Target, an SRPBCC family protein: MKQKHTMHHSTIVDADPDTVWAEVRDPMKLVEIVSGDAVRNVGWAEGGTLERVPSRYDFTLVFCEGLVEQEVAGRNEVKRSSTYRAVAPTMGVDGYLATIRVRPITNDPDRSYFEWSRELAIADDADREVVDSIIAMMENQTDAVRDFFAPPKHRPTKPQSTKPQSTRR

Starting design, an 84-residue minibinder: DLLEEVIKEIVEELLELIKEGGGISPAAAEVIIIGLKYKVRKVHKKYEKIDLKDDKNRKKFKEKVRKALDDEIEKVKERFRKKR

Predicted structure:
């Protein structure tokens, strides 16, 4: 174990906190939102359920033969946070632990502040391109959550449906 | 490292081939890149004596990778096409 990496990404999401939480608290929905057809066979494992904490789930990545095994390790419905982890090293990543959180925005009840924090170790034999791809994937996953809740697009000739707003806390 | 450069080139070429089918989000593309890198390394281990400094051997290695992954690539492209 050479070095622990920590990462934090955040975005404004165009839905109220309860609406966002209902989607992202469920790993079955979250995996679909962020990875889509690049993952296969996502499902609960070893008697896991959405309601049970801890709960195991797994999935397969396209082009990979191994199962990715994860666990919802803790969830706080009041704070709208969920902590999950990988239960075994996967594709050069060890010790993966992540927390998502949905926060309200003061005076903006129809939008949310979504956070995704991660810590992980990268194996000594992992290459730089794998590390770069993991980092890009994680940032793109946060953007995918934002895009999932974005208002439906109009025809391309009318881009002025939203006005800039201060997102100050 | 020459091996890492060759892997990157192959993965970029294969990703572009997969993108021709359409329907791939940026996050899904990064998952595919990670998977492709592991597959290309697996193929390289079968041919680890190959001298990649030689252009003929680099082209030969790329062709071996393409053939090893051809069916799986087509299955993935079809999945993205059908989801639209």
């Amino acid at each position: 174990m050479k070095q622990k990496h920590t990462m934090h990404h955040s975005t404004i999401v165009d839905a109220d906190p309860d609406t966002v939480w209902a989607e992202v608290r469920d790993p079955m929905k979250l995996v679909e939102i962020v990875s889509g057809d690049a993952v296969r066979n996502v499902g609960w494992a070893e008697g896991g359920t959405l309601e049970r904490v801890p709960s195991r789930y797994d999935f397969t990545l396209v082009f990979c033969e191994g199962l990715v095994e994860q666990e919802v390790a803790g969830r706080n419905e009041v704070k709208r946070s969920s902590t999950y982890r990988a239960v075994a090293p996967t594709m050069g990543v060890d010790g993966y632990l992540a927390t998502i959180r949905v926060r309200p925005i003061t005076n903006d009840p129809d939008r949310s502040y979504f956070e995704w924090s991660r810590e992980l170790a990268i194996a000594d034999d992992a290459d730089r391109e794998v590390v770069d791809s993991i980092i890009a994937m994680m940032e793109n996953q946060t953007d995918a959550v934002r895009d999932f809740f974005a208002p439906p697009k109009h025809r391309p000739t009318k881009p002025q449906s939203t006005k800039p707003q201060s997102t100050r806390r | 490292d020459l091996l890492e450069e060759v892997i990157k080139e192959i993965v970029e070429e294969l990703l572009e081939l997969i993108k021709e089918g359409g329907g791939i989000s940026p996050a899904a593309a990064e998952v595919i890149i990670i998977g492709l890198k592991y597959k290309v390394r697996k193929v390289h281990k079968k041919y680890e004596k190959i001298d990649l400094k030689d252009d003929k051997n680099r082209k030969k290695f790329k062709e071996k990778v393409r053939k090893a992954l051809d069916d799986e690539i087509e299955k993935v492209k079809e999945r993205f096409r059908k989801k639209r």

The site combined a hydrophobic surface, including target Leu61, Met91, Ile134 and Met137, with a loop bearing Phe63 and the acidic Asp37, Glu65, Asp127 and Glu129. The binder's second helix lay along that surface, and all three of its helices touched target Phe63. All structures and binding outcomes here were computed, not measured. Each variant was made by mutating the incumbent, the best binder up to that point.

The first variant was Glu30Ala/Arg79Gln/Phe80His. In helix 2, Glu30 had rested against target Ala136 and Met137. In helix 3, Arg79 and Phe80 had both touched target Asp37. Grafting these mutations onto the starting design left its predicted grip about the same, and they were not kept. Ala30 retained only target Met137, while Gln79 hydrogen-bonded to the backbone of target Asp37 and Val39, and His80 to Asp37. New polar contacts may have offset lost packing.

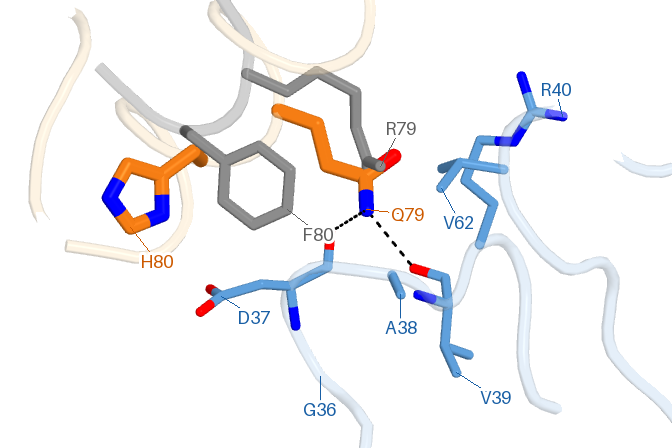
Arg79Gln/Phe80His near target Asp37, Val39 and Arg40, with old side chains gray, new ones orange and target residues blue. Throughout, dashed lines are the polar contacts of just the one model drawn; the discussion ignores those that don't recur across predictions.

Ser25Thr/Ala27Ser/Glu30Asp changed a loop serine with no steady contact and two helix 2 residues: Ala27, against target Asn140 and Gln141, and Glu30, against target Ala136 and Met137. Following these mutations, the binder was predicted to bind more strongly, and it became the incumbent. Ser27 added a hydrogen bond to the backbone of target Val34, and Asp30 one to target Asn140, while Thr25 stayed unengaged. Short polar side chains plausibly anchored this end of the helix, though no mutation was tested alone.

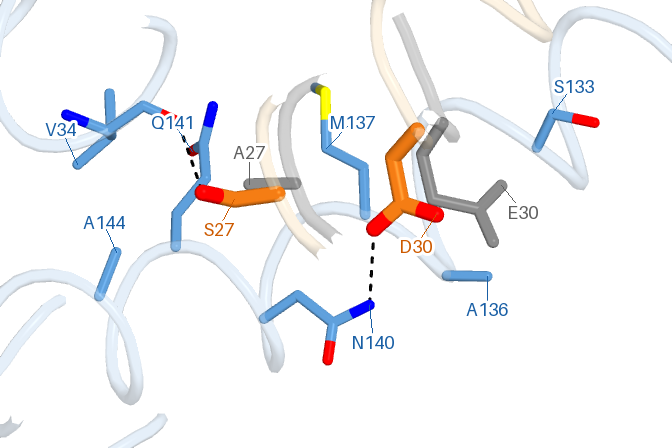
Ala27Ser/Glu30Asp beside target Val34, Met137, Asn140 and Gln141.

In Thr25Pro/Ile34Ala/Glu72Asp, Thr25 had lacked a partner, Ile34 had sat among target Met91, Ser133, Ile134 and Met137, and Glu72 of helix 3 had touched target Phe63 and hydrogen-bonded to its backbone. The outcome for predicted engagement was a large loss. The binder could not be placed reliably, so its new contacts were unknown. Shorter side chains may have underfilled the hydrophobic patch and fallen short of the loop.

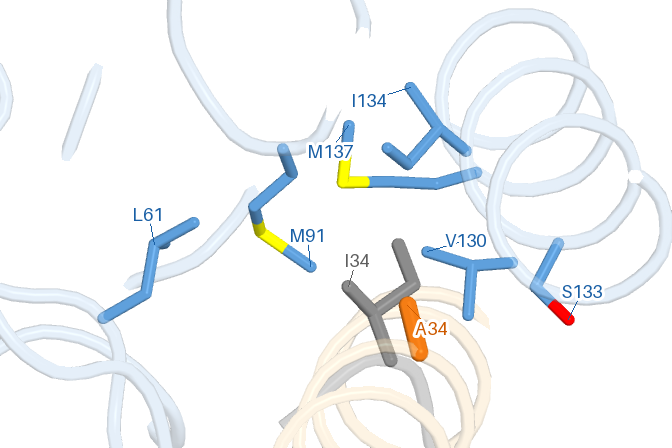
Ile34Ala among target Met91, Ile134 and Met137.

Lys37Tyr/Glu72Lys replaced a helix 2 lysine that had salt-bridged to target Glu129 and hydrogen-bonded to Ser133, along with the glutamate at target Phe63. Adding the pair to the incumbent greatly loosened its modelled grip. No dependable arrangement emerged. Tyrosine cannot form the salt bridge, and lysine cannot accept a hydrogen bond as glutamate does, so either could have been responsible.

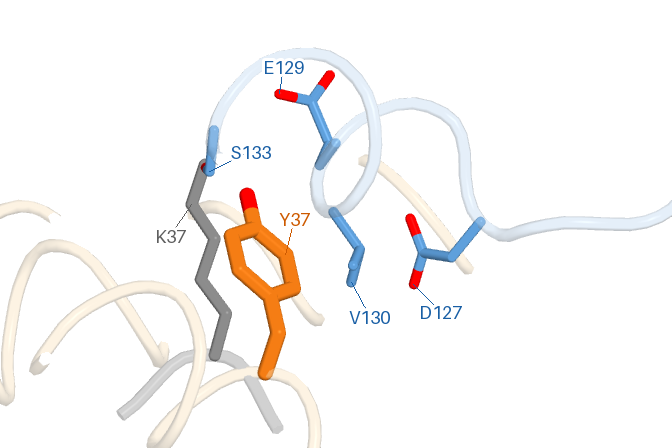
Lys37Tyr near target Glu129 and Ser133.

Ala28Pro/Ile73Met altered a helix 2 alanine that had grazed target Val34, Ser35 and Ala38, and a helix 3 isoleucine lying against target Phe63. Afterwards the binder was expected to bind more weakly. Pro28 met target Ser35 and Met73 stayed on Phe63, but binder Lys39 lost its salt bridge to target Glu65. Proline may have strained the helix, or the flexible methionine may have packed less firmly.

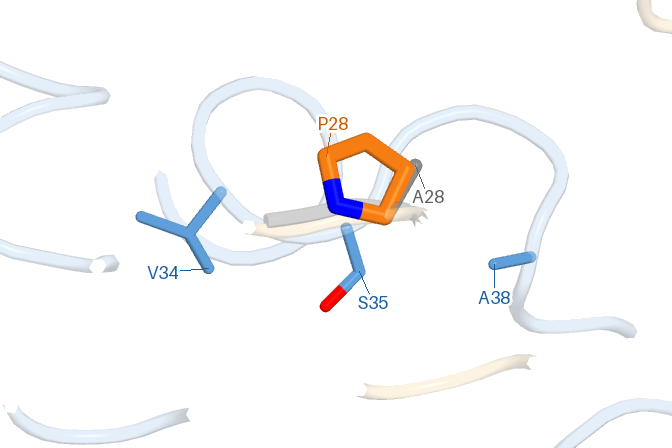
Ala28Pro beside target Val34, Ser35 and Ala38.

Before Leu36Glu/Lys83Met, Leu36 of helix 2 had leaned on target Phe63, and Lys83, near the binder's end, had salt-bridged to target Asp37. The computed result was a steep loss of engagement, with no trustworthy bound structure. A charge beside the aromatic ring was probably costly, though removing the salt bridge could also have mattered.

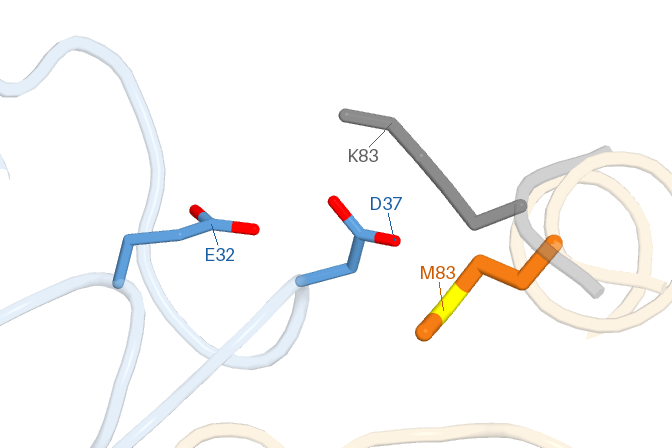
Lys83Met, overlaid on the earlier design's pose, near target Glu32 and Asp37.

Ile7Met/Ile34Val changed a helix 1 residue with no steady contact and the isoleucine facing target Met91, Ser133, Ile134 and Met137. Grafting these onto the incumbent improved its predicted grip, and both were carried forward. Met7 reached target Glu129, binder Val34 kept the isoleucine's partners, and binder Val31 gained target Ser35, although binder Ile32 packed less closely. The smaller valine may have let helix 2 settle better, but the methionine's contact could equally have contributed.

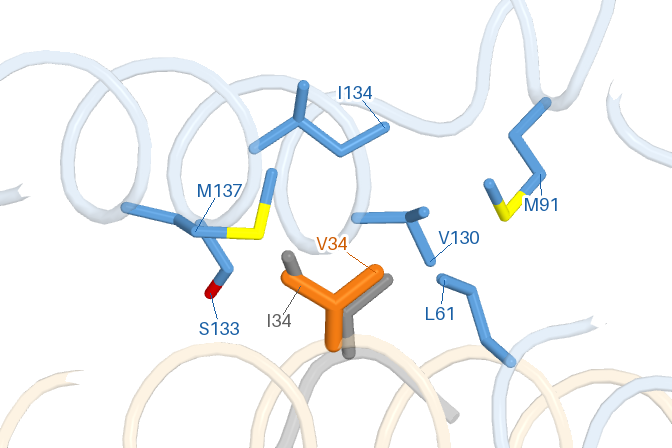
Ile34Val among target Met91, Ser133, Ile134 and Met137.

Ile33Val/Tyr38His lay in helix 2, where Ile33 had brushed target Ser133 and Tyr38 had covered target Cys64 and Met91. Following these mutations, modelled binding was about as strong as before, and the incumbent stayed. Both new residues kept the old contacts, suggesting that somewhat smaller side chains sufficed here.

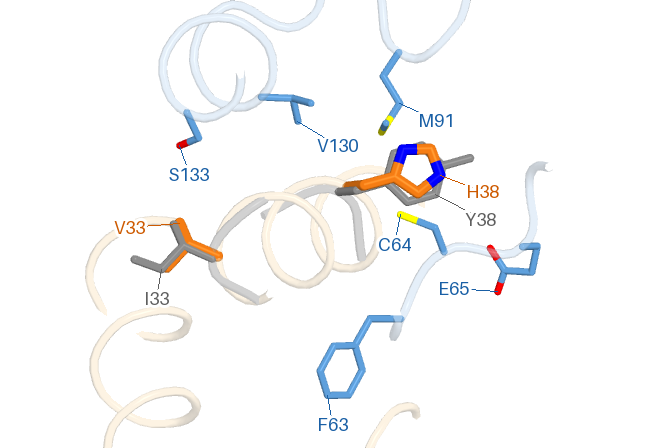
Ile33Val/Tyr38His near target Cys64, Met91 and Ser133.

Val34Leu/Glu72Asp enlarged the valine on the target's hydrophobic patch and shortened Glu72, which by now salt-bridged to target Arg40 as well as bonding to the Phe63 backbone. The outcome for predicted engagement was a large loss. Leu34 traded target Ser133 for Leu61, and Asp72 still touched Phe63 but lost both polar links. Aspartate was probably too short, and leucine may also have fitted poorly.

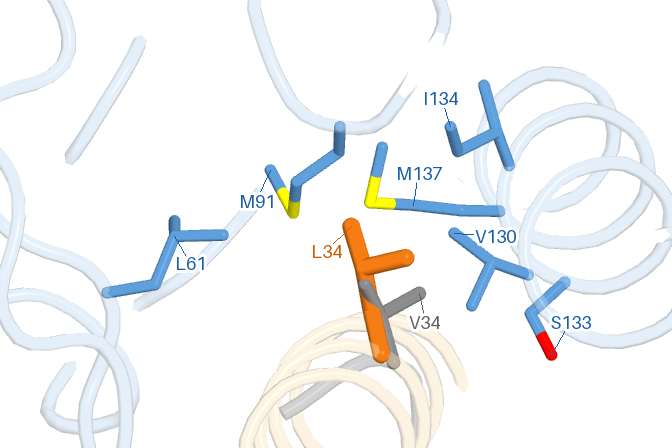
Val34Leu among target Leu61, Met91, Ile134 and Met137.

Val34Leu/Tyr38His/Arg79Lys changed the same valine, the tyrosine on target Cys64 and Met91, and an arginine that had salt-bridged to target Asp37 and hydrogen-bonded to the backbone there and at Val39. Together they sharply loosened the computed grip. Leu34 lost target Met137, His38 lost target Met91, and Lys79 merely rested against Asp37. Since Tyr38His had been tolerated earlier, leucine's shape or the loss of arginine's branched hydrogen-bonding group seemed likelier causes.

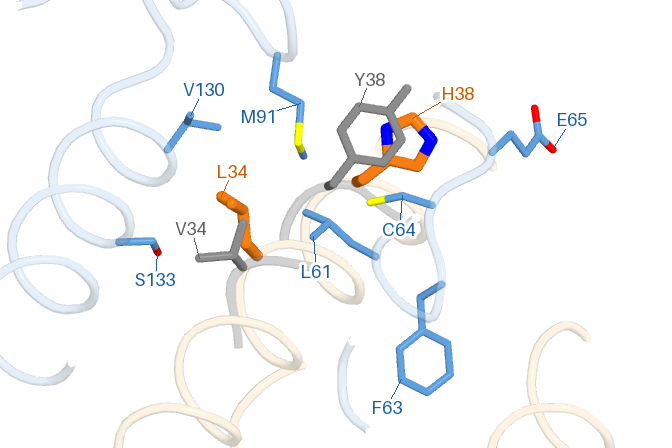
Val34Leu/Tyr38His near target Cys64, Met91 and Ser133.

Glu4Asn/Val34Leu/Glu72Asp removed a helix 1 charge lying close to the like-charged target Glu129, and again changed the valine on the hydrophobic patch and the glutamate linking target Arg40 and Phe63. With these mutations, the binder was predicted to bind far more weakly. Asn4 made no steady contact, Leu34 kept the valine's partners, and Asp72 again lost its polar links. Any relief from repulsion was apparently too small to rescue the other two mutations.

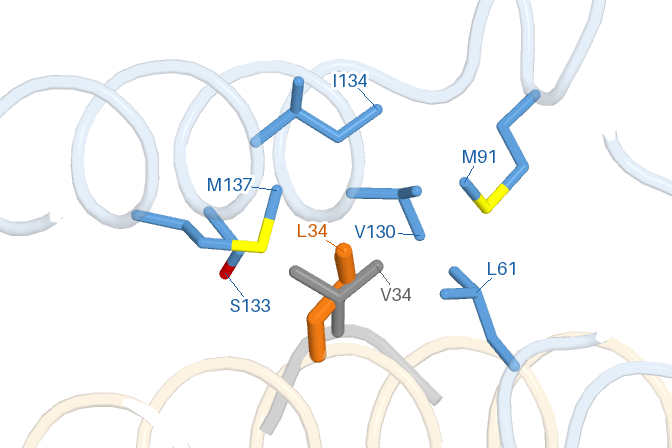
Val34Leu beside target Met91, Ser133, Ile134 and Met137.

Ile32Leu/Leu36Ala lay in helix 2, where Ile32 had only skimmed target Ala38, Val62 and Phe63, and Leu36 had pressed on Phe63. The effect on modelled engagement was a loss. Leu32 made fuller contact and Ala36 still reached the ring, but binder Glu72 lost its hydrogen bond to Phe63, binder Val76 its packing there, and binder Lys42 its salt bridge to target Glu65. Leu36's bulk may have helped seat that target loop.

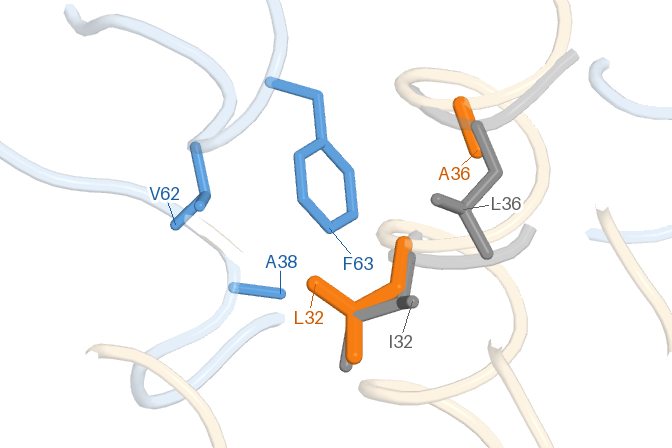
Ile32Leu/Leu36Ala near target Ala38, Val62 and Phe63.

Val34Ile/Lys39His restored isoleucine on the hydrophobic patch and replaced a helix 2 lysine paired with target Glu65. Placing these on the incumbent loosened its predicted grip. Binder Ile34 kept the valine's partners, but binder Val31 lost target Ser35 and Met137, and His39 only grazed target Phe63. The missing salt bridge and extra bulk at position 34 were both plausible causes.

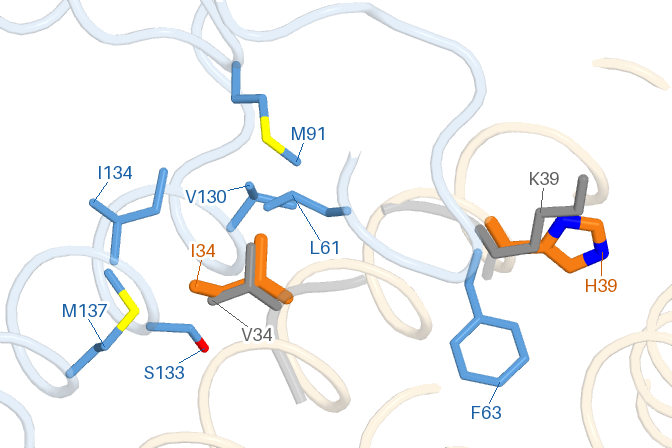
Val34Ile/Lys39His near target Phe63, Met91 and Met137.

In Lys8Tyr/Val76Leu, Lys8 of helix 1 had salt-bridged to target Glu129, and Val76 of helix 3 had touched target Val62 and Phe63. Following the change, expected binding was about as strong as before, so the incumbent remained. Leu76 kept both partners, while Tyr8 met Thr162, Lys163 and Pro164 in the target's tail. That may have compensated for the salt bridge, although such a tail is probably mobile.

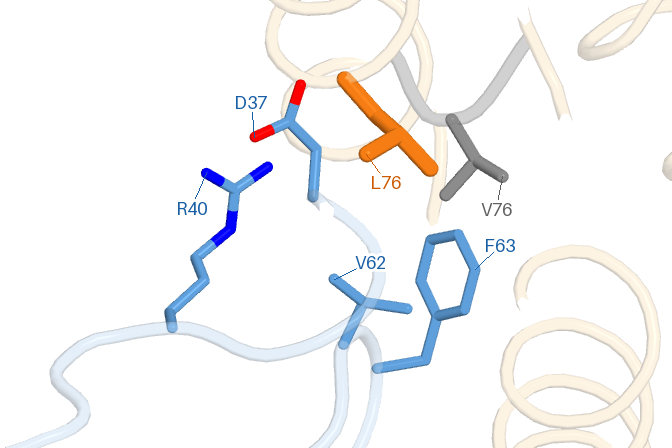
Val76Leu beside target Val62 and Phe63.

Ala28Ile/Gly35Ala/Lys37Glu lay wholly in helix 2. Ala28 had lightly touched target Val34, Ser35 and Ala38, Gly35 had skirted target Val62, Phe63 and Cys64, and Lys37 had held target Glu129 and Ser133. The outcome for computed engagement was a large loss, and no reliable placement was found. Binder Glu37 would probably repel target Glu129, and the two enlarged residues may have crowded the interface.

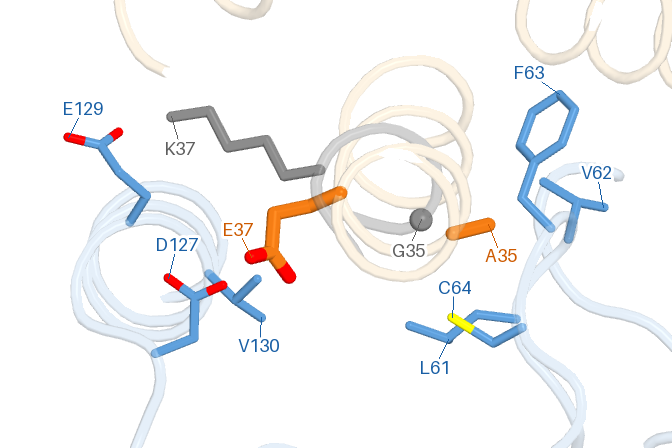
Gly35Ala/Lys37Glu, overlaid on the earlier design's pose, near target Phe63, Asp127 and Glu129.

The best design carried Ile7Met/Ser25Thr/Ala27Ser/Glu30Asp/Ile34Val. It had a confidently modelled interface and was predicted to bind far better than the start.

Final sequence: DLLEEVMKEIVEELLELIKEGGGITPSAADVIIVGLKYKVRKVHKKYEKIDLKDDKNRKKFKEKVRKALDDEIEKVKERFRKKR

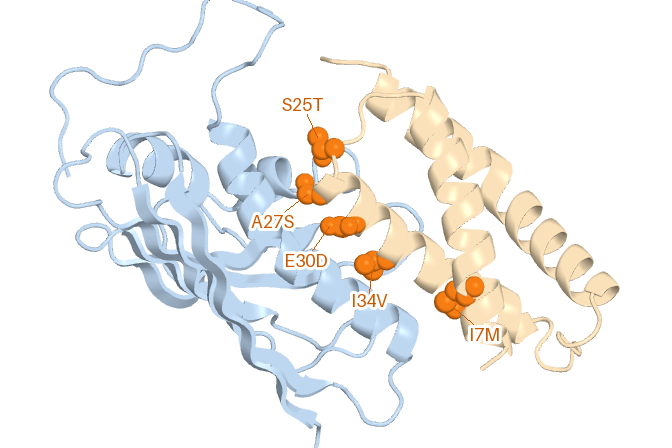
The final complex, with the target pale blue, the binder pale orange and side chains differing from the start as orange spheres.

Overall, the predictions favored a snug hydrophobic core with polar anchors, although every preference was inferred from combined mutations. On the binder, this meant valines at 31 and 34 against the target's hydrophobic surface, and Ile18, Leu36, Leu69, Ile73 and Val76 around target Phe63. Short hydrogen-bonding side chains suited positions 27 and 30, methionine at 7 reached target Glu129, and glutamate at 72 spanned target Arg40 and the Phe63 backbone. Positive charges at 37, 39, 41 and 42 matched the target's acids, while arginine or glutamine at 79 bonded to its backbone. Histidine at 38 and leucine at 76 were tolerated.

The predictions disfavored variants with alanine or leucine at 34, a shorter or positive residue at 72, a small or charged one at 36, replacement of the lysines at 37 or 39, or larger residues at 28 and 35.